Interviewer: What is the target, and where does the binder sit?

Designer: It is a HIT family protein from Fastidiosibacteraceae. The binder, a nanobody, is modelled against a mostly helical site that includes the target's C-terminal end.

Interviewer: The target sequence is: MTAFVLDKRLADSSSLIKDLGDVQLRLSNNALVTWFLIVPKVSVIEWFELDLEMQLRLNALINTLSRFLKEDLHVDKVNVATIGNVVSQMHIHVIGRKKDDFCWPDVVWGKSESQAYEAHQKDDLISSLLTLI

The starting nanobody, numbered sequentially rather than by an antibody scheme, is: EVQLVESGGGVVQPGGSLRLSCAASGFTLSILPMYWYRQAAGIERELIASINVLGDPEYVDSVKGRFTISRDNSENTMYLQMNSLRAEDTGLYYCASRGGRSYRERLRGILYWGQGTLVTVSS

A model of the two together, with the target as the first chain:
């Protein structure tokens, strides 16, 4: 049985929100948009390779994050994607987009702009989200 | 508005079983963590079981192995199967949720509660 090791690039660019046993929920360090990463503890790299039970568990989490973004943070759109062109380890992006965010209507991938979270901002965000998981 | 209605309480002998139900309206319970609390006479409500959005349960030690939390998403209903009941399990049983609470209310731990259903375990 191979132990799960989070890719260093994901670890360095995000903070852990919660380890849910078979899935890590993480927050990208870039505060310019609210950007969640869902990392299932699997060795496969593509969504279609996940077993159905894992897909259903990930979908539940995607839906909860999407409602949080929409209803609590009042974003205009939620972007959900699995990319993997640079970091192939399976991870899912769930991103809140506002019409006045830094790059609307462009997608956030490939942008160099970043801003660190202020500690209070990050702590409040994570604490509120944890009440929903 | 959020509404939680518990049912299934009653009088049972020690060693007996009951199944409690919590019917939810005003939100979809499958996308929120859900909780069971109980309150014995003269004591504060205590959390006894929870189920997270992934469907993973957690229990306090006093009920672990005897109680099972579950949910039926098609009926928007949560259950608590209580087996091997003991006299100390007697009390009012409440389901609880943060559904419909604002961001600030959730940070302060504010919950919606049902009215409770009474469980009496006596010989």
């Amino acid at each position: 049985m191979t132990a799960f090791v989070l890719d260093k690039r994901l670890a360095d660019s995000s903070s852990l929100i919660k380890d849910l046993g078979d899935v890590q929920l993480r927050l990208s360090n870039n505060a310019l948009v609210t950007w969640f990463l869902i990392v299932p503890k699997v060795s496969v790299i593509e969504w279609f390779e996940l077993d159905l039970e894992m897909q259903l568990r990930l979908n539940a989490l995607i839906n909860t994050l999407s409602r949080f973004l929409k209803e609590d943070l009042h974003v205009d759109k939620v972007n959900v994607a699995t990319i993997g062109n640079v970091v192939s380890q399976m991870h899912i992006h769930v991103i809140g987009r506002k019409k006045d965010d830094f790059c609307w209507p462009d997608v956030v991938w490939g942008k160099s702009e970043s801003q660190a979270y202020e500690a209070h901002q990050k702590d409040d965000l994570i604490s509120s989200l944890l009440t929903l998981i | 508005e959020v509404q939680l209605v518990e049912s299934g309480g009653g009088v049972v002998q020690p060693g007996g079983s009951l199944r409690l139900s919590c019917a939810a309206s005003g939100f979809t319970l499958s996308i929120l963590p859900m909780y069971w609390y109980r309150q014995a006479a003269g004591i504060e409500r205590e959390l006894i079981a929870s189920i997270n959005v992934l469907g993973d349960p957690e229990y306090v030690d006093s009920v672990k192995g005897r109680f099972t939390i579950s949910r039926d998403n098609s009926e928007n209903t949560m259950y608590l199967q209580m087996n091997s009941l003991r006299a100390e399990d007697t009390g009012l049983y409440y389901c609880a949720s943060r559904g419909g609470r604002s961001y600030r209310e959730r940070l302060r731990g504010i919950l919606y509660w049902g009215q409770g259903t009474l469980v009496t375990v006596s010989s």

How much of this is measured?

Designer: None of it. The structures and effects on binding are computed guesses, presumably sensible but untested.

Interviewer: The first round mutates the nanobody's CDR2 with D56F. What happens?

Designer: The predicted effect is negative. D56 forms a salt bridge with target R57, which an uncharged phenyl ring cannot do. That loss is a plausible cause, though the variant cannot be placed reliably on the target.

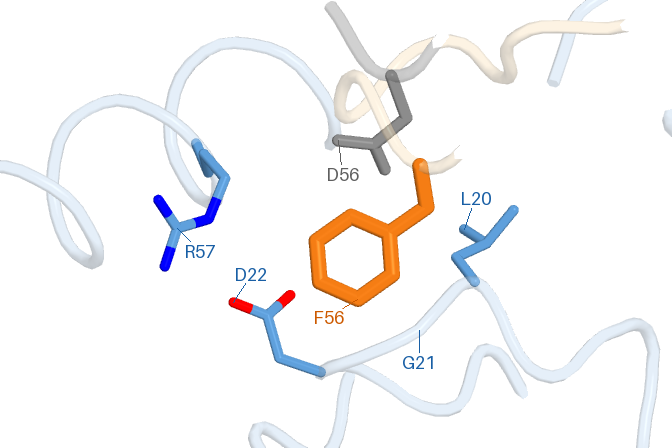
D56F is shown near target L20, D22 and R57, with the old side chain gray, the new one orange and target residues blue. In every panel, a dashed line is a polar contact in that particular model; some don't hold up in repeat predictions, and the text doesn't count them.

Interviewer: What about R106T, in CDR3?

Designer: It underperforms the start in silico. R106 makes a salt bridge with target D72, hydrogen-bonds to target S128 and T131, and lies against T131 and L132. The variant's placement is uncertain, but threonine is probably too short to span these partners.

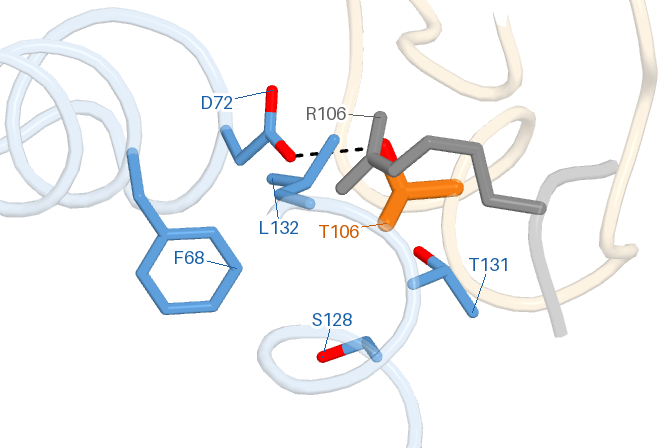
R106T is shown with target D72, S128, T131 and L132.

Interviewer: And a larger residue there, R106Y?

Designer: Again the predicted effect is negative, with no dependable model of the complex. Tyrosine offers bulk and a hydroxyl but no positive charge for target D72, which suggests that size alone cannot replace arginine.

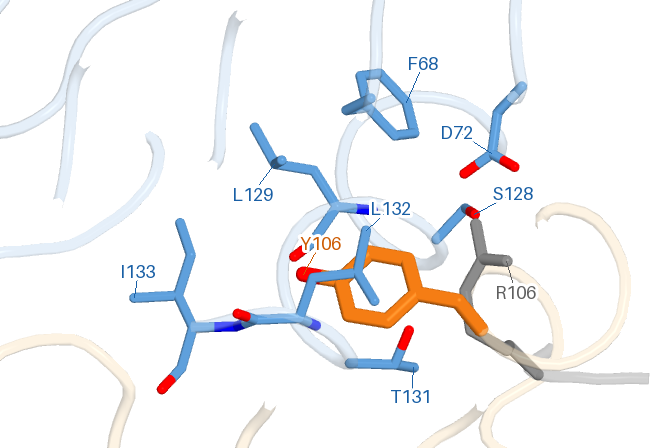
R106Y is laid onto the earlier design's pose beside target D72, S128, T131 and L132.

Interviewer: How does L54Q fare, in CDR2?

Designer: It underperforms in silico. L54 rests against target L20 and R57, and its backbone hydrogen-bonds to that arginine. Where glutamine would sit is unresolved, but its polar amide may suit those hydrocarbon surfaces less well.

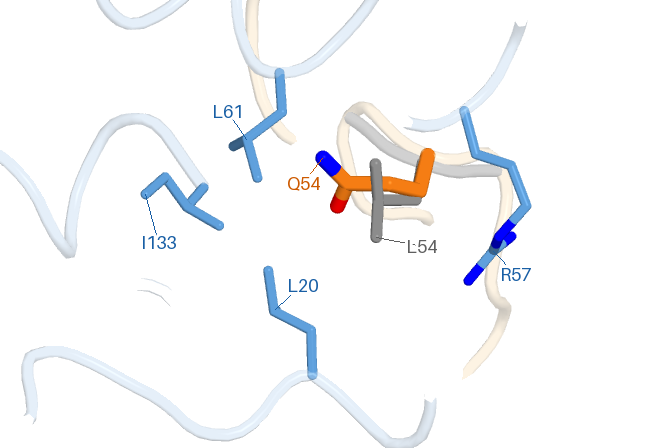
L54Q is overlaid on the earlier pose near target L20, R57 and L61.

Interviewer: Next door, what does V53E do?

Designer: Its predicted effect is negative. V53 makes a hydrophobic contact with target I133. The new arrangement is uncertain, but pressing a carboxylate against isoleucine would likely cost it favorable contact with water.

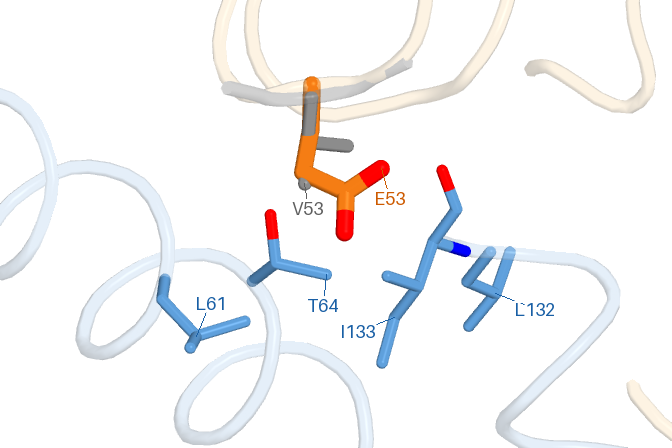
V53E is placed on the earlier pose among target L61, T64, L132 and I133.

Interviewer: And L54R?

Designer: This underperforms in silico too, without a trustworthy pose. It trades leucine's nonpolar contact with target L20 for a positive charge that might be repelled by target R57.

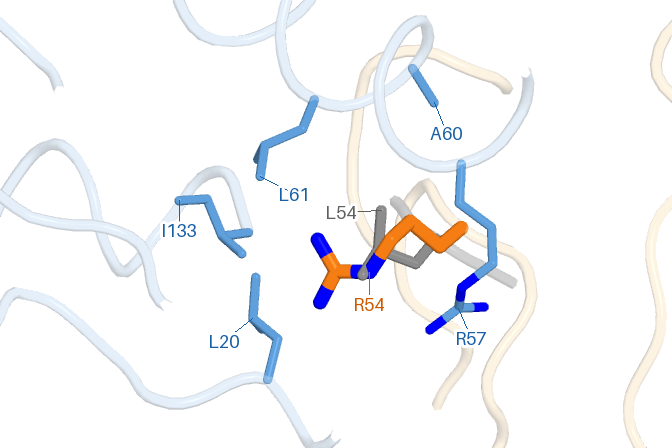
L54R is superimposed on the earlier pose with target L20, R57 and L61.

Interviewer: What about L54K?

Designer: The predicted effect is negative, and lysine's contacts cannot be assigned. Since neutral glutamine also falls short, repulsion cannot be the whole story. All three replacements put a polar end where leucine meets target L20 and R57, so lost hydrophobic fit is the simpler inference.

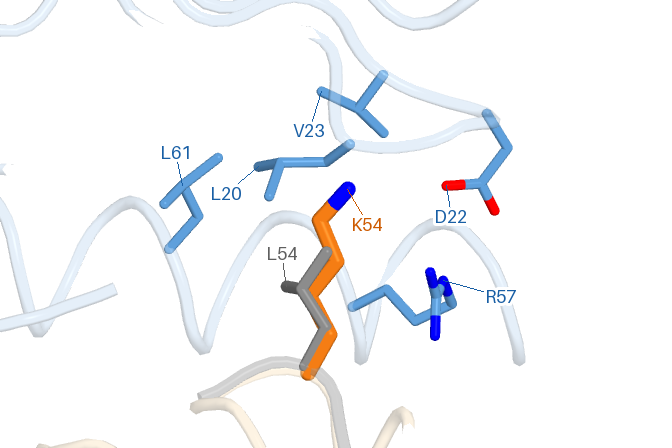
L54K is laid onto the earlier pose near target L20, D22, R57 and L61.

Interviewer: How does V53Y compare?

Designer: It underperforms the start in silico. No reliable geometry emerges, but the ring may be too large for valine's place beside target I133. Together with the glutamate result, this suggests a preference for something compact and nonpolar.

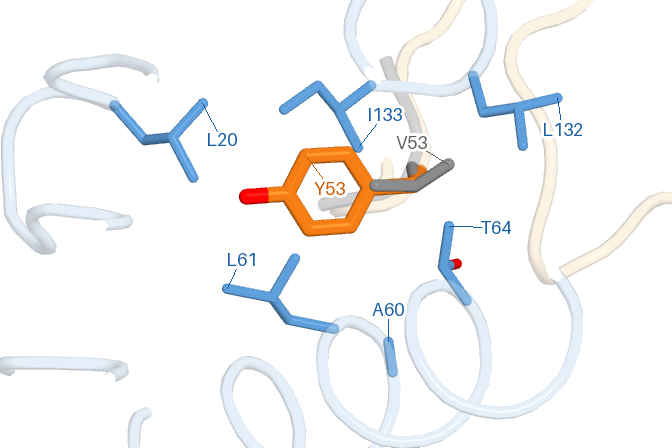
V53Y is shown among target L61, T64, L132 and I133.

Interviewer: Moving to CDR1, what does P33A do?

Designer: The predicted effect is about neutral. Proline lies against target L132 and I133, whereas alanine makes a backbone-to-backbone hydrogen bond with L132. Unlike proline, it has a backbone NH to donate, and one interaction may offset the other. P33 stays.

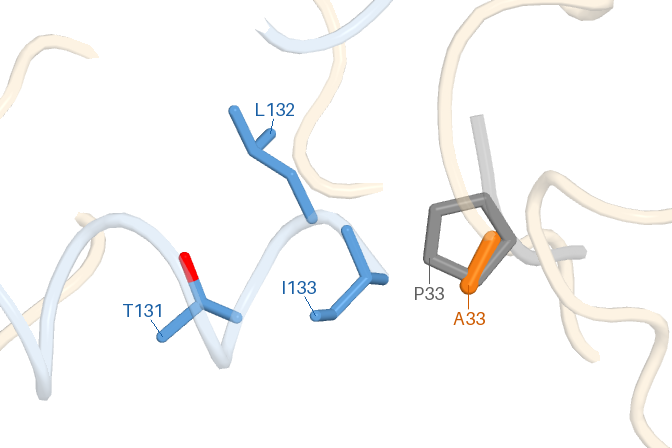
P33A is shown beside target T131, L132 and I133.

Interviewer: And Y35L?

Designer: It performs about level in silico. Y35 only grazes target T131, and leucine makes no persistent contact, so little seems to be at stake. The start remains the running best.

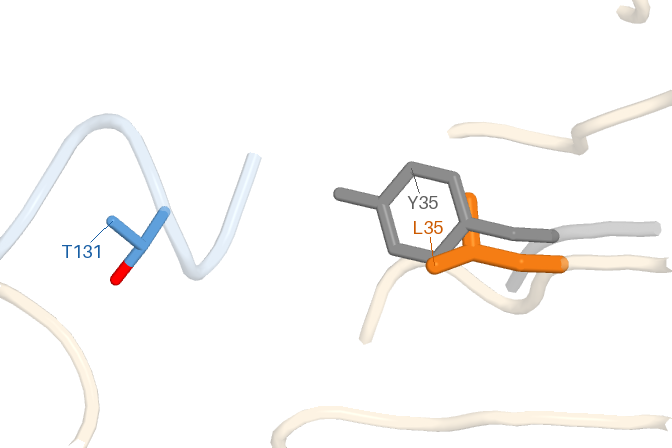
Y35L is shown with target T131.

Interviewer: What comes of I31R?

Designer: The predicted effect is strongly positive, and this becomes the running best. I31 leans on target R67 and has a backbone hydrogen bond to target T64. R31 keeps the R67 contact but not that bond, and brings two positive charges together. Binder L54 also loses its backbone hydrogen bond to target R57. These contacts do not explain the gain.

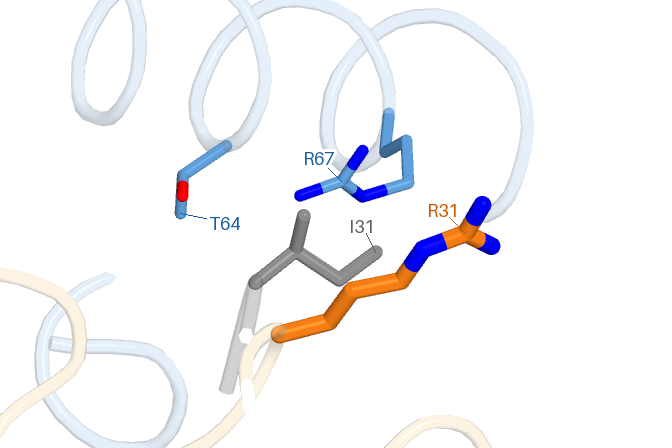
I31R is shown with target T64 and R67.

Interviewer: With R31 in place, what about Y103K in CDR3?

Designer: It outperforms the running best in silico and is carried forward. Tyrosine contacts target F68, D72 and S128, and lysine keeps the latter two. Its positive charge may suit the acidic D72, although no salt bridge is modelled.

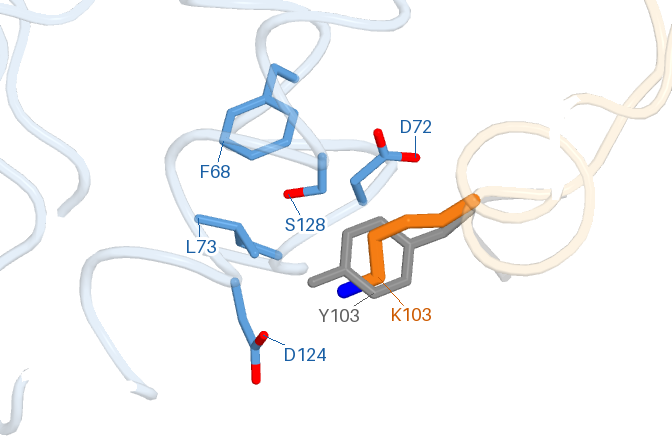
Y103K is shown near target F68, D72, D124 and S128.

Interviewer: How does R31N do?

Designer: The predicted effect is negative, so R31 stays. Asparagine remains against target R67, removes the like-charge pairing and adds a hydrogen bond to it. That looks favorable on paper, so the contacts leave this result unexplained.

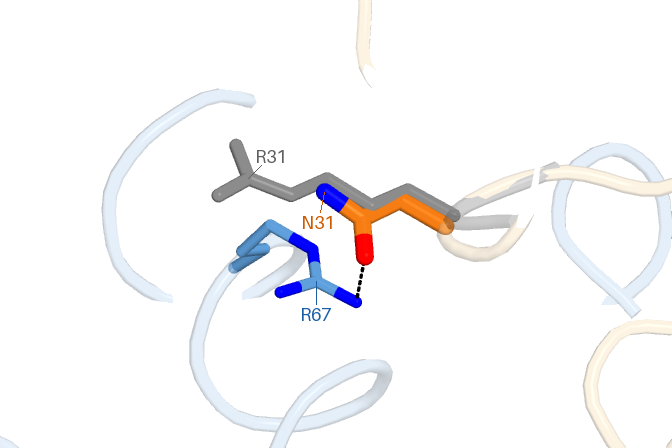
R31N is shown beside target R67.

Interviewer: This round combines R31W and R106T. What is the result?

Designer: The pair underperforms by a wide margin in silico, and neither is kept. W31 still meets target R67 and restores the backbone hydrogen bond to target T64. T106 has no lasting contact, giving up arginine's links to target D72, T131 and L132. Binder K103 also loses target S128, and binder L107 loses target S127. A loosened CDR3 fits the earlier R106T result, but tryptophan's share cannot be separated.

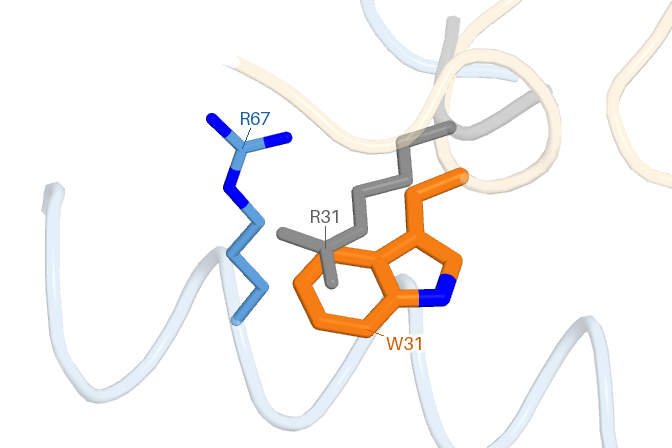
R31W is shown beside target R67.

Interviewer: What about R98P, in CDR3?

Designer: Its predicted effect is positive, and it joins the running best. Both residues merely brush target T131, but binder R106 gains a hydrogen bond to the backbone of target S128. Proline restricts backbone motion, so it may help by shaping the loop.

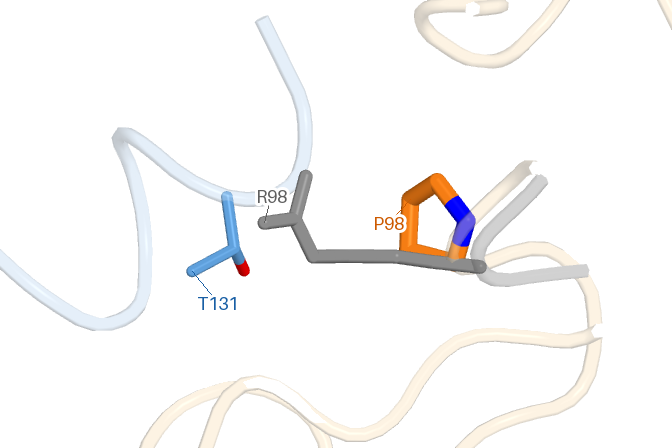
R98P is shown with target T131.

Interviewer: And L32Y together with K103R?

Designer: Together they outperform the running best in silico, and both are kept. In CDR1, Y32 settles against target L132, which leucine only skims. R103 retains lysine's contacts with target D72 and S128 and adds a hydrogen bond to S128. Either mutation could help, and neither is tried alone.

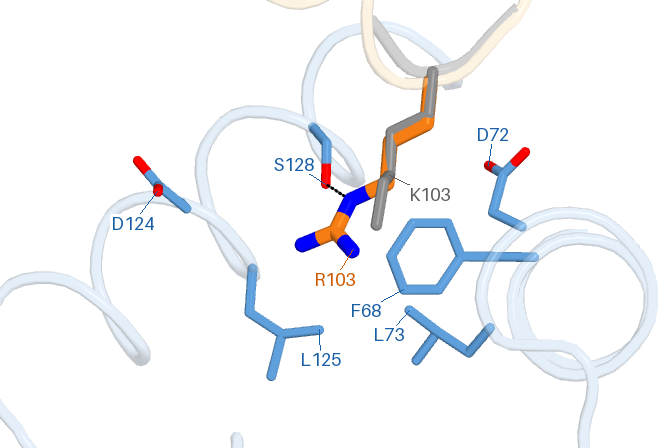
K103R is shown near target F68, D72, D124 and S128.

Interviewer: Which design is best overall?

Designer: That last one, which far outperforms the start in silico and has a confidently predicted interface. Relative to the start, it carries I31R, L32Y, R98P and Y103R.

Its sequence is: EVQLVESGGGVVQPGGSLRLSCAASGFTLSRYPMYWYRQAAGIERELIASINVLGDPEYVDSVKGRFTISRDNSENTMYLQMNSLRAEDTGLYYCASPGGRSRRERLRGILYWGQGTLVTVSS

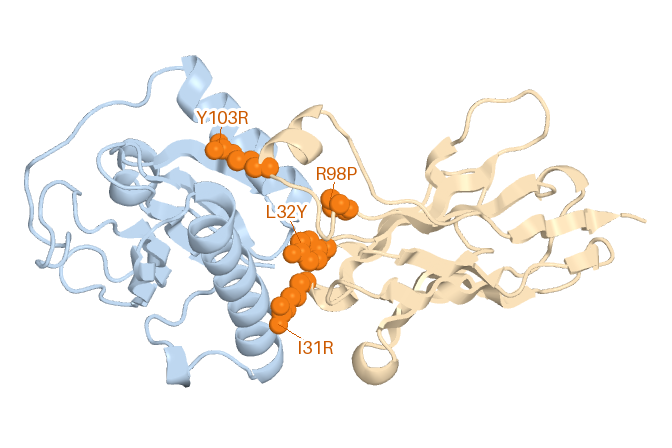
The whole final complex is shown with the target pale blue, the binder pale orange and side chains that differ from the start as orange spheres.

Interviewer: So what does this target want from a binder?

Designer: In CDR3, the predictions favor arginine at 106, reaching target D72, S128, T131 and L132. They also favor a long, positively charged residue at 103 and proline at 98, while binder L107 covers target S127 and S128.

In CDR2, they favor compact, nonpolar V53 against target I133, hydrophobic L54 against target L20, R57 and L61, and acidic D56 paired with target R57. In CDR1, arginine is preferred at 31 for unclear reasons. Binder Y32 and P33 meet target L132, although alanine does about as well at 33.

The changes to avoid, by these predictions, are polar or charged residues at binder position 54, acidic or bulky ones at 53, and mutations that give up the salt bridges at 56 and 106.